Scientist: The binder covers a stretch of strands and loops, plus a short piece of helix, on a DUF3168 domain-containing protein from Oxalobacter. This is the target: MSLQSEFETLVGASCDNRVYPNVAPAEAEKPYLTYFRASSVPATLDMDSEEVIQLFNTVLQVDACAATYTEAVNLAHDVRMKLREWERQNKVRQEKDLYEVETGLHHVVCEISVWHP

And this is the starting minibinder, 72 residues long: GKVTRYYLVAVDYDTNEPKLVEVSKEAYDRYKEIITKPDSVIQEFAKDIGLEDYFDGPNNPRFTPVEKEVNQ

Predicted starting complex, target first:
């Protein structure tokens, strides 16, 4: 299962499975989540036997998008609670608020560092 | 013949640096059974194997299990 599919499965219940890679459909019901892979950096771990293990540190940017600020904050909170239950080791690196005037949507934006094979 | 070695990868949250820890097959299998359990179960397991220091604070306390076949 891809990291993206794991993430979508993890957070889907918070917003009736309205989790969209990159961009939401124009008529998406609110609230919803969008996400994208902001970076993925390999790390190679050497074992004593000259064997190597490769892992990746992937940063996901996740936007909790809603018609009101309180709804966006609540959705982002739910996402953070789900991340604590994820079997992938992860850390929220940053969280910020923004408001998109053209759409009237509040965003709470989370940058999440995730370690995975 | 081939043998399998078992590891748990721990990440230091302060430095974000991964570390390989070789474990017994029994510890590895135990971890895979509990990986979806609440944090308190994982923290108790980490204490049992001497890795409790990786789970300081509110971060999710998870290892990445890895196995590797080697020839002998």
């Amino acid at each position: 299962m891809s990291l993206q599919s794991e993430f979508e499965t993890l957070v889907g219940a918070s917003c009736d499975n309205r989790v969209y890679p990159n961009v939401a459909p124009a008529e998406a019901e609110k609230p919803y989540l969008t996400y994208f892979r902001a970076s993925s950096v390999p790390a190679t771990l050497d074992m004593d036997s000259e064997e190597v293990i490769q892992l990746f540190n992937t940063v996901l940017q996740v936007d909790a998008c809603a018609a009101t600020y309180t709804e966006a904050v609540n959705l982002a909170h739910d996402v953070r609670m789900k991340l604590r239950e994820w079997e992938r080791q992860n850390k929220v690196r940053q969280e910020k608020d923004l408001y998109e005037v053209e759409t009237g949507l509040h965003h709470v934006v989370c940058e999440i560092s995730v370690w995975h094979p | 013949g081939k043998v399998t070695r078992y590891y748990l990868v721990a990440v230091d949250y302060d430095t974000n640096e991964p570390k390989l820890v070789e474990v017994s097959k029994e510890a590895y299998d135990r971890y895979k059974e509990i990986i979806t359990k609440p944090d308190s179960v994982i923290q108790e397991f980490a204490k049992d194997i001497g890795l409790e220091d990786y789970f300081d604070g509110p971060n999710n306390p998870r290892f990445t299990p890895v196995e590797k076949e080697v020839n002998q």

How do they meet?

Colleague: Binder Y7, V9, V11, P18 and L20 lie against a largely hydrophobic surface formed by target L45, M47, I53, L55 and W115. Binder D39, N60 and R62 face the more polar target segment from R84 to N90. All the structures and effects on binding we discuss come from computation, with no experimental measurement behind them. Each step is compared with the reference, the best design up to that point.

Scientist: What does Y7F+T64I do to the starting design?

Colleague: It outperforms the start in silico and becomes the reference. Both replacements are in binder strands. F7 keeps the tyrosine's packing against target M47 and I53, while I64 trades the threonine's contact with target P117 for L55 and W115. Binder N16 also gains a hydrogen bond to target S113. Shedding hydroxyls plausibly suits this oily surface, though neither replacement can be credited alone.

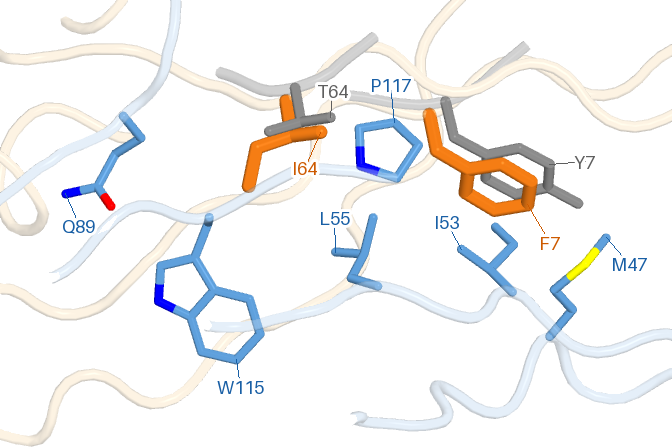
Y7F+T64I near target M47, I53, L55, W115 and P117, with old side chains gray, new ones orange and target residues blue. Throughout, dashed lines are the polar contacts of just the one model drawn; the text follows the consensus of the predictions, so the two can differ.

Scientist: How about V11N+G57Y, in the binder's loops?

Colleague: The calculation strongly disfavors it, and cannot place the binder with confidence. V11 had rested against target Q89 and W115, whereas G57 had no consistent contact. Asparagine may be too polar for that spot, or the loop may need glycine's flexibility.

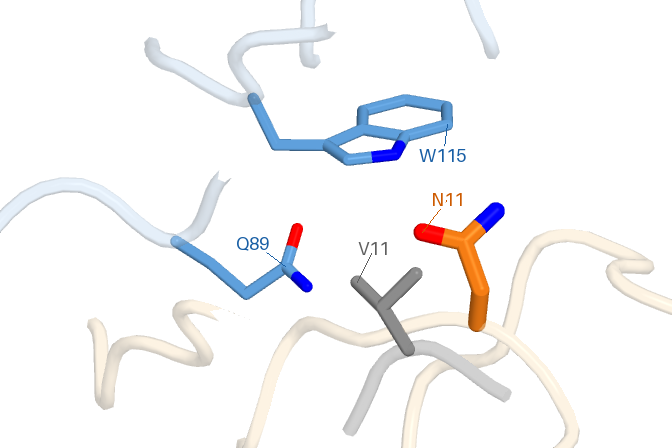
V11N beside target Q89 and W115, with the variant laid onto the earlier design's pose.

Scientist: And A10P+I35A?

Colleague: This pair is favored by the calculation, so both replacements carry forward. Binder position 10, in a loop, has no steady target contact before or after. In the first helix, A35 still touches target E87, as the isoleucine did. Binder I64 picks up target P117, while binder V9 loses target L45 and L55. Proline might stiffen the loop, but the contacts offer no clear explanation.

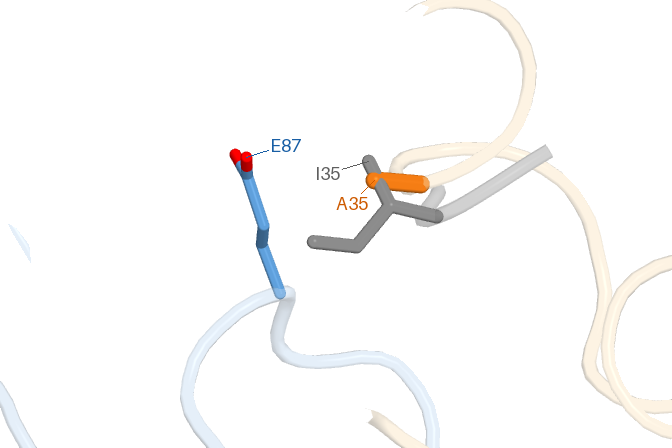
I35A next to target E87.

Scientist: What happens with N16V?

Colleague: It underperforms by a wide margin in silico. This binder loop asparagine hydrogen-bonds to target S113 and W115; valine has no polar group to do so, and only grazes W115. Binder Y13 also loses its backbone hydrogen bond to target K91, and binder D39 its salt bridge to target R84. The disturbance seems to spread beyond the replaced residue.

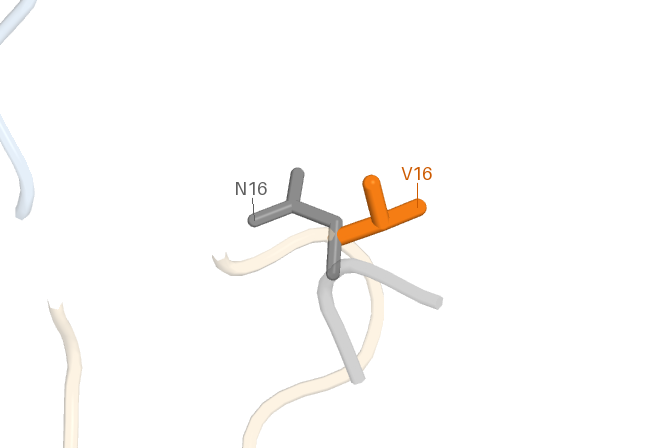
N16V, with the old binder laid onto the new pose and no target residue near enough to draw.

Scientist: K32E reverses a charge in the binder's first helix. How does it fare?

Colleague: The calculation disfavors it, so K32 stays. Neither side chain makes lasting contact with the target. Elsewhere, binder N16 loses its bond to target S113, and binder N60 its packing on target R84. Any effect is presumably indirect, and its cause is unclear.

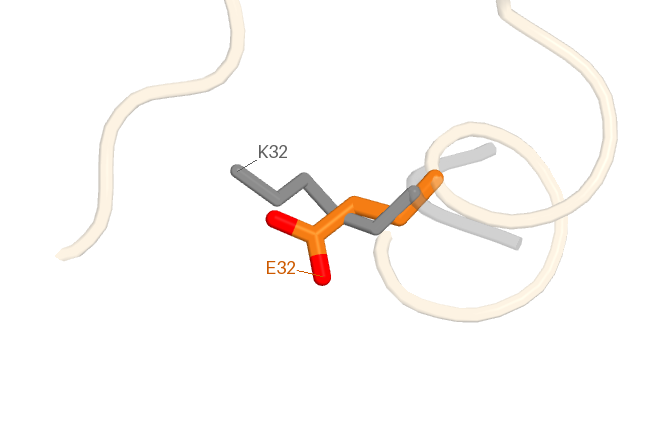
K32E, with no target residue close enough to be shown.

Scientist: What about N16Q+A35V?

Colleague: It is level with the reference in silico and is not adopted. Binder Q16 gives up the hydrogen bonds to target S113 and W115 and lies against target K91 instead. Binder V35 touches target E87, just as alanine does. So those bonds are dispensable in this combination, and the trouble with valine at 16 may also involve its branched, nonpolar side chain.

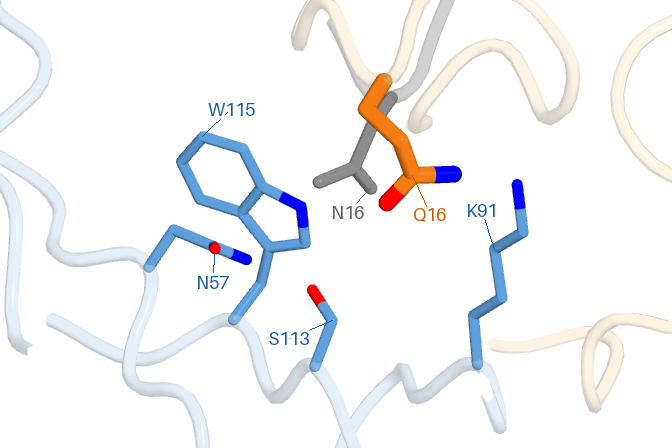
N16Q among target N57, K91, S113 and W115.

Scientist: Where does L20Y+N59I land?

Colleague: Far below the reference in silico, with no reliable binding pose. Both positions are in binder loops. L20 had nestled among target L45, M47 and I53, while N59 had contacted target Q89 and K91 and bonded to R84 through its own backbone. Tyrosine could crowd the hydrophobic site, or isoleucine could distort the other loop; this step cannot separate them.

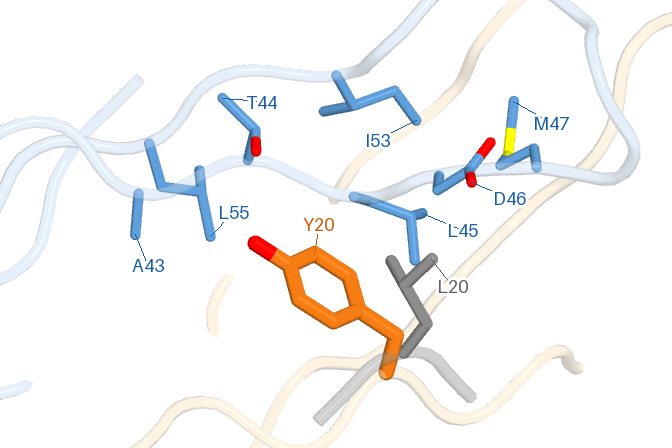
L20Y facing target L45, M47, I53 and L55.

Scientist: Suppose N16V is combined, as N16V+N60Y?

Colleague: That is heavily disfavored by the calculation, and the pose is again uncertain. Besides the bonds from binder N16, it removes the loop residue N60, which hydrogen-bonds to the backbone of target W86, R88 and N90. Tyrosine seems ill-shaped for that job, but N16V is already costly alone, so the share due to N60Y is unknown.

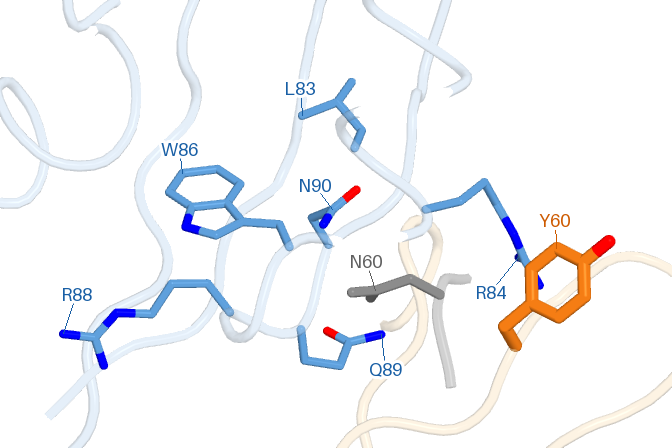
N60Y by the target segment from L83 to N90, with the variant superposed on the earlier design's pose.

Scientist: What does D39S do in the binder's second helix?

Colleague: It outperforms the reference in silico and takes its place. The aspartate formed a salt bridge with target R84. Serine instead hydrogen-bonds to the backbone of R84, and engages target E85 through both its side chain and its backbone. A small, neutral hydroxyl probably fits beside that glutamate better than another negative charge, even at the price of a salt bridge.

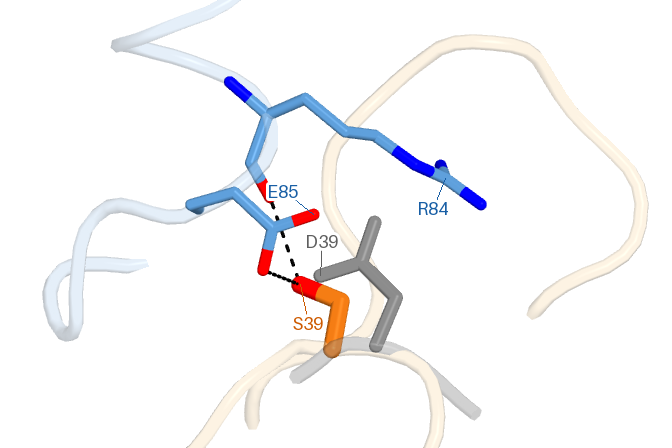
D39S alongside target R84 and E85.

Scientist: And R5Q+F7I, in the binder's first strand?

Colleague: The pair underperforms in silico. In the reference, R5 forms a salt bridge with target D48, packs against target M47 and bonds to its backbone; glutamine merely brushes M47. I7 keeps target M47 but loses I53, which phenylalanine reaches. The lost charge, the shorter reach or both could be responsible.

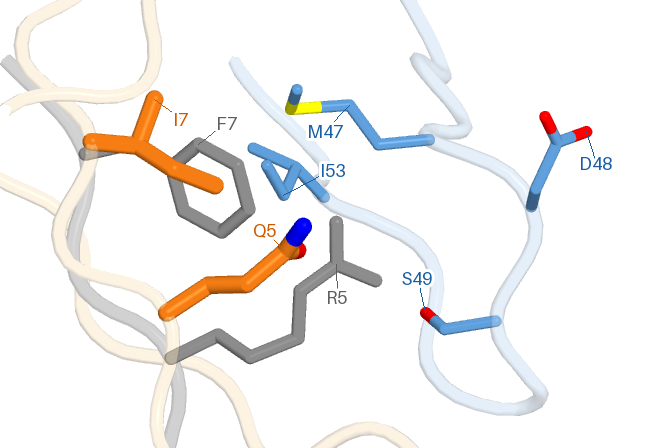
R5Q+F7I near target M47, D48, S49 and I53.

Scientist: How does P18L+S39N compare?

Colleague: It is sharply disfavored by the calculation. In its binder loop, P18 touches target L45, L55 and W115, and leucine loses L55. Nearby binder N16 loses its bonds to target S113 and W115. Binder N39 keeps the bonds involving backbone but lacks serine's side-chain bond to target E85. Both regions change, so the blame cannot be assigned.

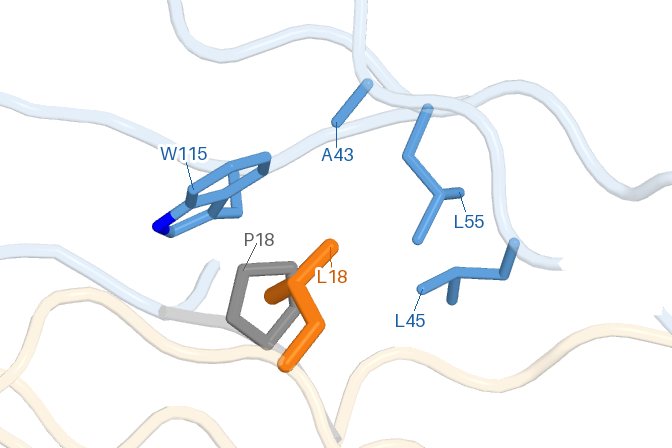
P18L against target A43, L45, L55 and W115.

Scientist: What about P61E?

Colleague: In silico, it underperforms the reference. This binder loop proline only skims target R84, and glutamate finds no stable contact, despite the opposite charge nearby. Binder S39 also loses its bond to the R84 backbone. Proline may matter mainly for shaping the loop between binder N60 and R62.

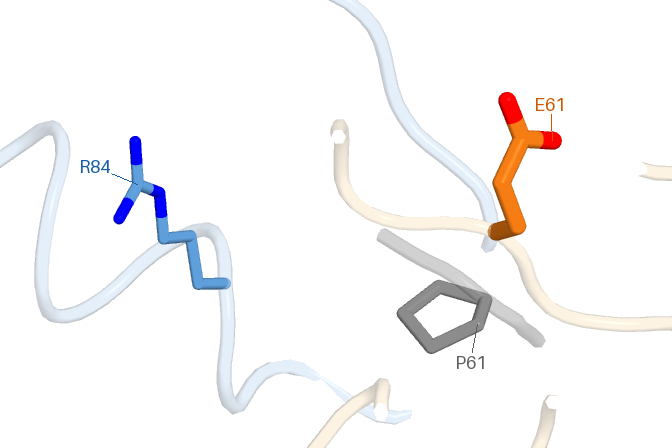
P61E near target R84.

Scientist: Does F7M change anything?

Colleague: The calculation has no real preference, so F7 remains. Binder M7 keeps target M47 and exchanges I53 for V52, and binder L20 likewise moves from I53 to V52. A flexible hydrophobic side chain can apparently stand in for the ring, with the packing rearranging around it.

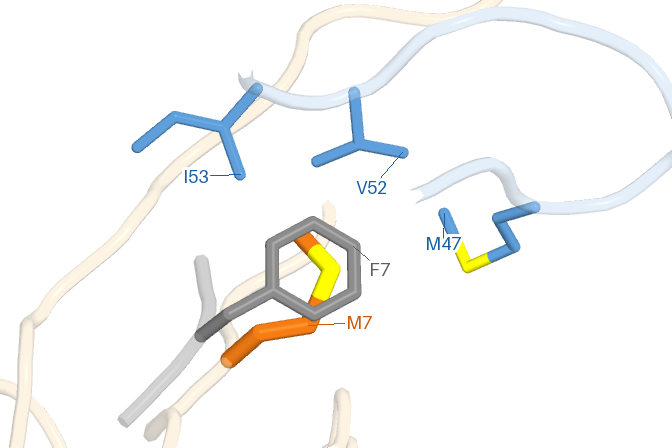
F7M with target M47, V52 and I53.

Scientist: What comes of N16F+T36S?

Colleague: It underperforms badly in silico. Binder F16 spreads over target N90, K91, S113 and W115 and bonds to W115 through its backbone, but the asparagine's side-chain bonds are gone, and binder Y13 loses its hold on target K91. Binder loop position 36 hardly reaches target E87 either way. The ring may displace its neighbors, although T36S could contribute. Touching more of the target does not guarantee better predicted binding.

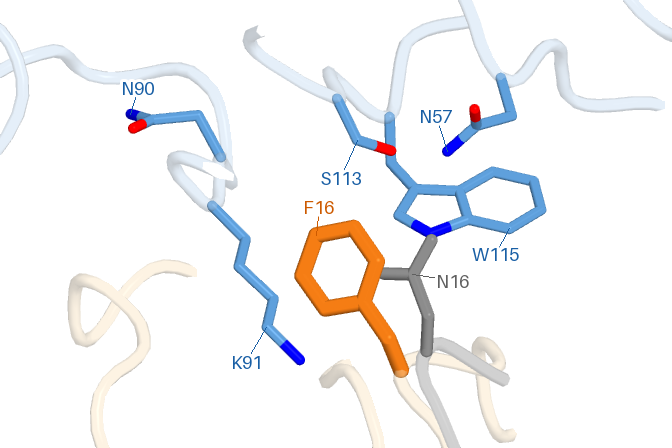
N16F amid target N57, N90, K91, S113 and W115.

Scientist: N60D keeps nearly the same shape. How does it do?

Colleague: The calculation disfavors it strongly. Binder N60 packs against target R84 and Q89 and bonds to the backbone of W86, R88 and N90, while aspartate retains only faint contact with Q89 and N90. Asparagine's amide can donate hydrogen bonds to backbone carbonyls, and a carboxylate cannot. That difference, together with the added charge, probably explains the loss.

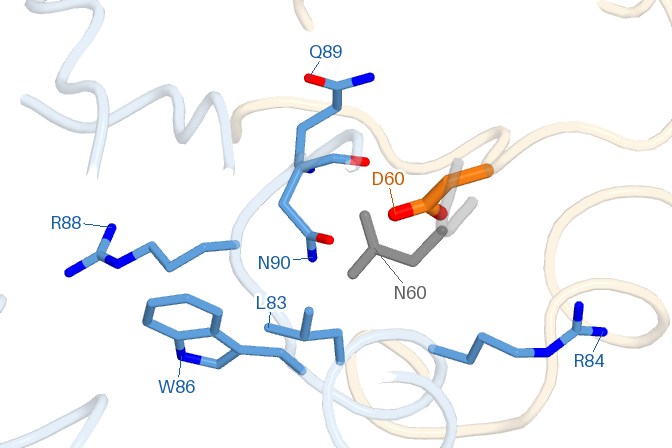
N60D beside target L83, R84, W86, R88, Q89 and N90.

Scientist: And R62K, which keeps the charge?

Colleague: It greatly underperforms the reference in silico. Binder R62, in the same loop, forms a salt bridge with target E85 and bonds to the backbone of E85 and W86. Lysine still lies along target E87, R88 and Q89, and its backbone bonds to Q89, but those arginine interactions disappear. The site seems to need the broad hydrogen-bonding guanidinium group as well as a positive charge.

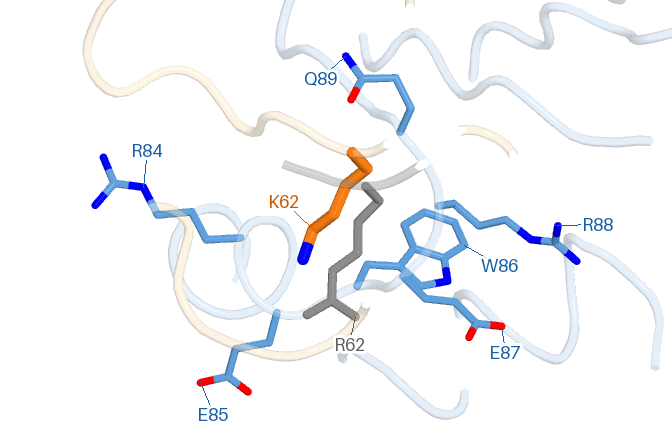
R62K along the target segment from R84 to Q89.

Scientist: What is the result for P18F?

Colleague: It is strongly disfavored by the calculation. Binder F18 keeps target L45, L55 and W115 and adds A43, yet binder N16 loses its bonds to target S113 and W115, as it does in the variant containing P18L. Proline's compact, constrained ring may hold this loop in a shape that larger residues disturb.

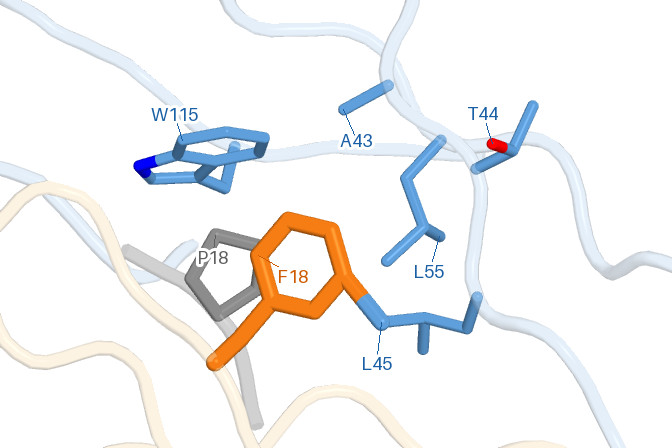
P18F facing target A43, L45, L55 and W115.

Scientist: How about Y13E+N16K?

Colleague: It roughly ties in silico, leaving the reference unchanged. In this binder loop, E13 still touches target K91 but loses the backbone bond to it. K16 gives up the asparagine's bonds and scarcely meets target W115. Binder V9 gains target L45 and L55, and binder T15 gains W115, which may compensate. Like glutamine, lysine is flexible and polar, and seems tolerable at 16, at least in this pairing.

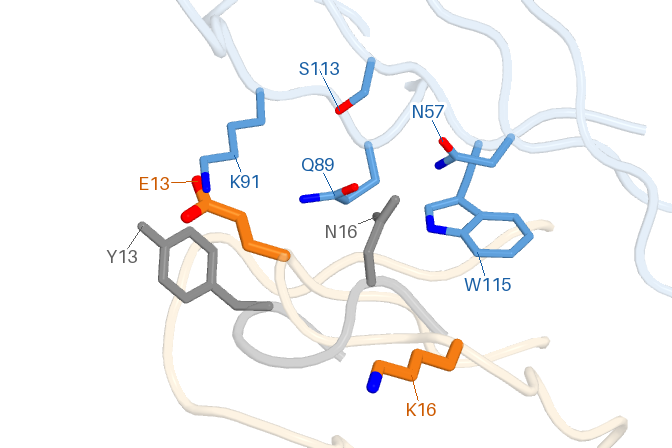
Y13E+N16K near target N57, Q89, K91, S113 and W115.

Scientist: What does Q43R do?

Colleague: The calculation favors it, and it becomes the reference. Neither glutamine nor arginine at this position in the binder's second helix contacts the target consistently, and binder I64 even loses its contact with target L55. The contacts do not account for the gain.

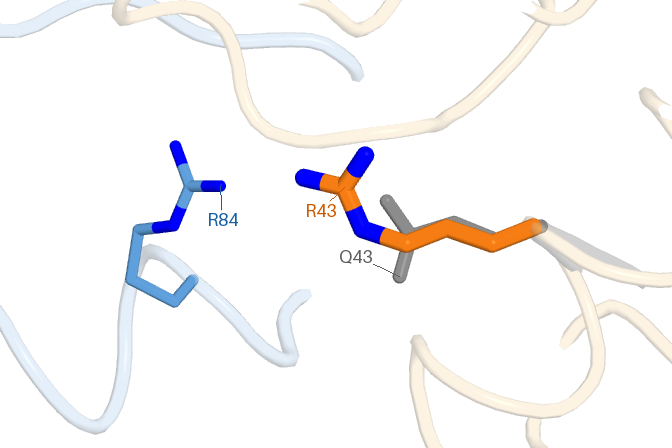
Q43R with target R84.

Scientist: Which design comes out best overall?

Colleague: The one carrying Y7F+A10P+I35A+D39S+Q43R+T64I. It far outperforms the start in silico, with a confidently predicted interface. Its sequence is: GKVTRYFLVPVDYDTNEPKLVEVSKEAYDRYKEIATKPSSVIREFAKDIGLEDYFDGPNNPRFIPVEKEVNQ

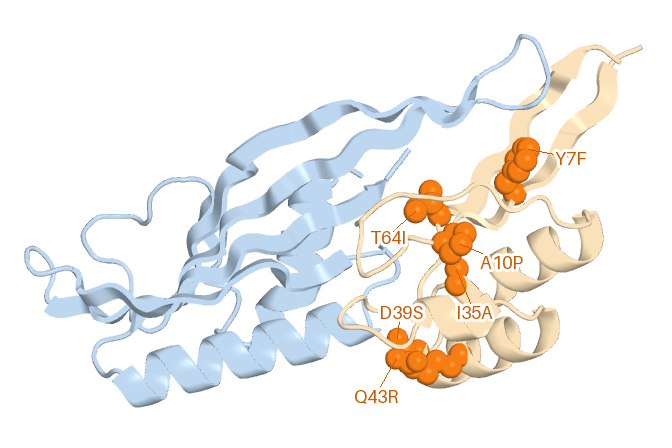
The final complex, with the target pale blue, the binder pale orange and the side chains that differ from the start as orange spheres.

Scientist: So what does this target want from a binder?

Colleague: Over target L45, M47, I53 and W115, the predictions favor hydrophobic side chains: phenylalanine or methionine at binder 7, proline at 18, and V11, L20 and I64, though those three are only changed in pairs. Binder R5 pairs with target D48 at the edge. At binder 16 they favor keeping asparagine; glutamine and lysine are tolerated in combinations, while every variant with valine or phenylalanine there fares much worse.

Along target R84 to N90, they favor well-placed hydrogen-bond donors, many aimed at the backbone: a small serine at binder 39, asparagine at 60 and arginine at 62, with proline between them at 61. They also prefer K32 and R43, for reasons the contacts leave open. The things to avoid, by these predictions, are bulk at binder 18, acidic residues at 32, 39, 60 and 61, and lysine as a substitute for arginine at 62.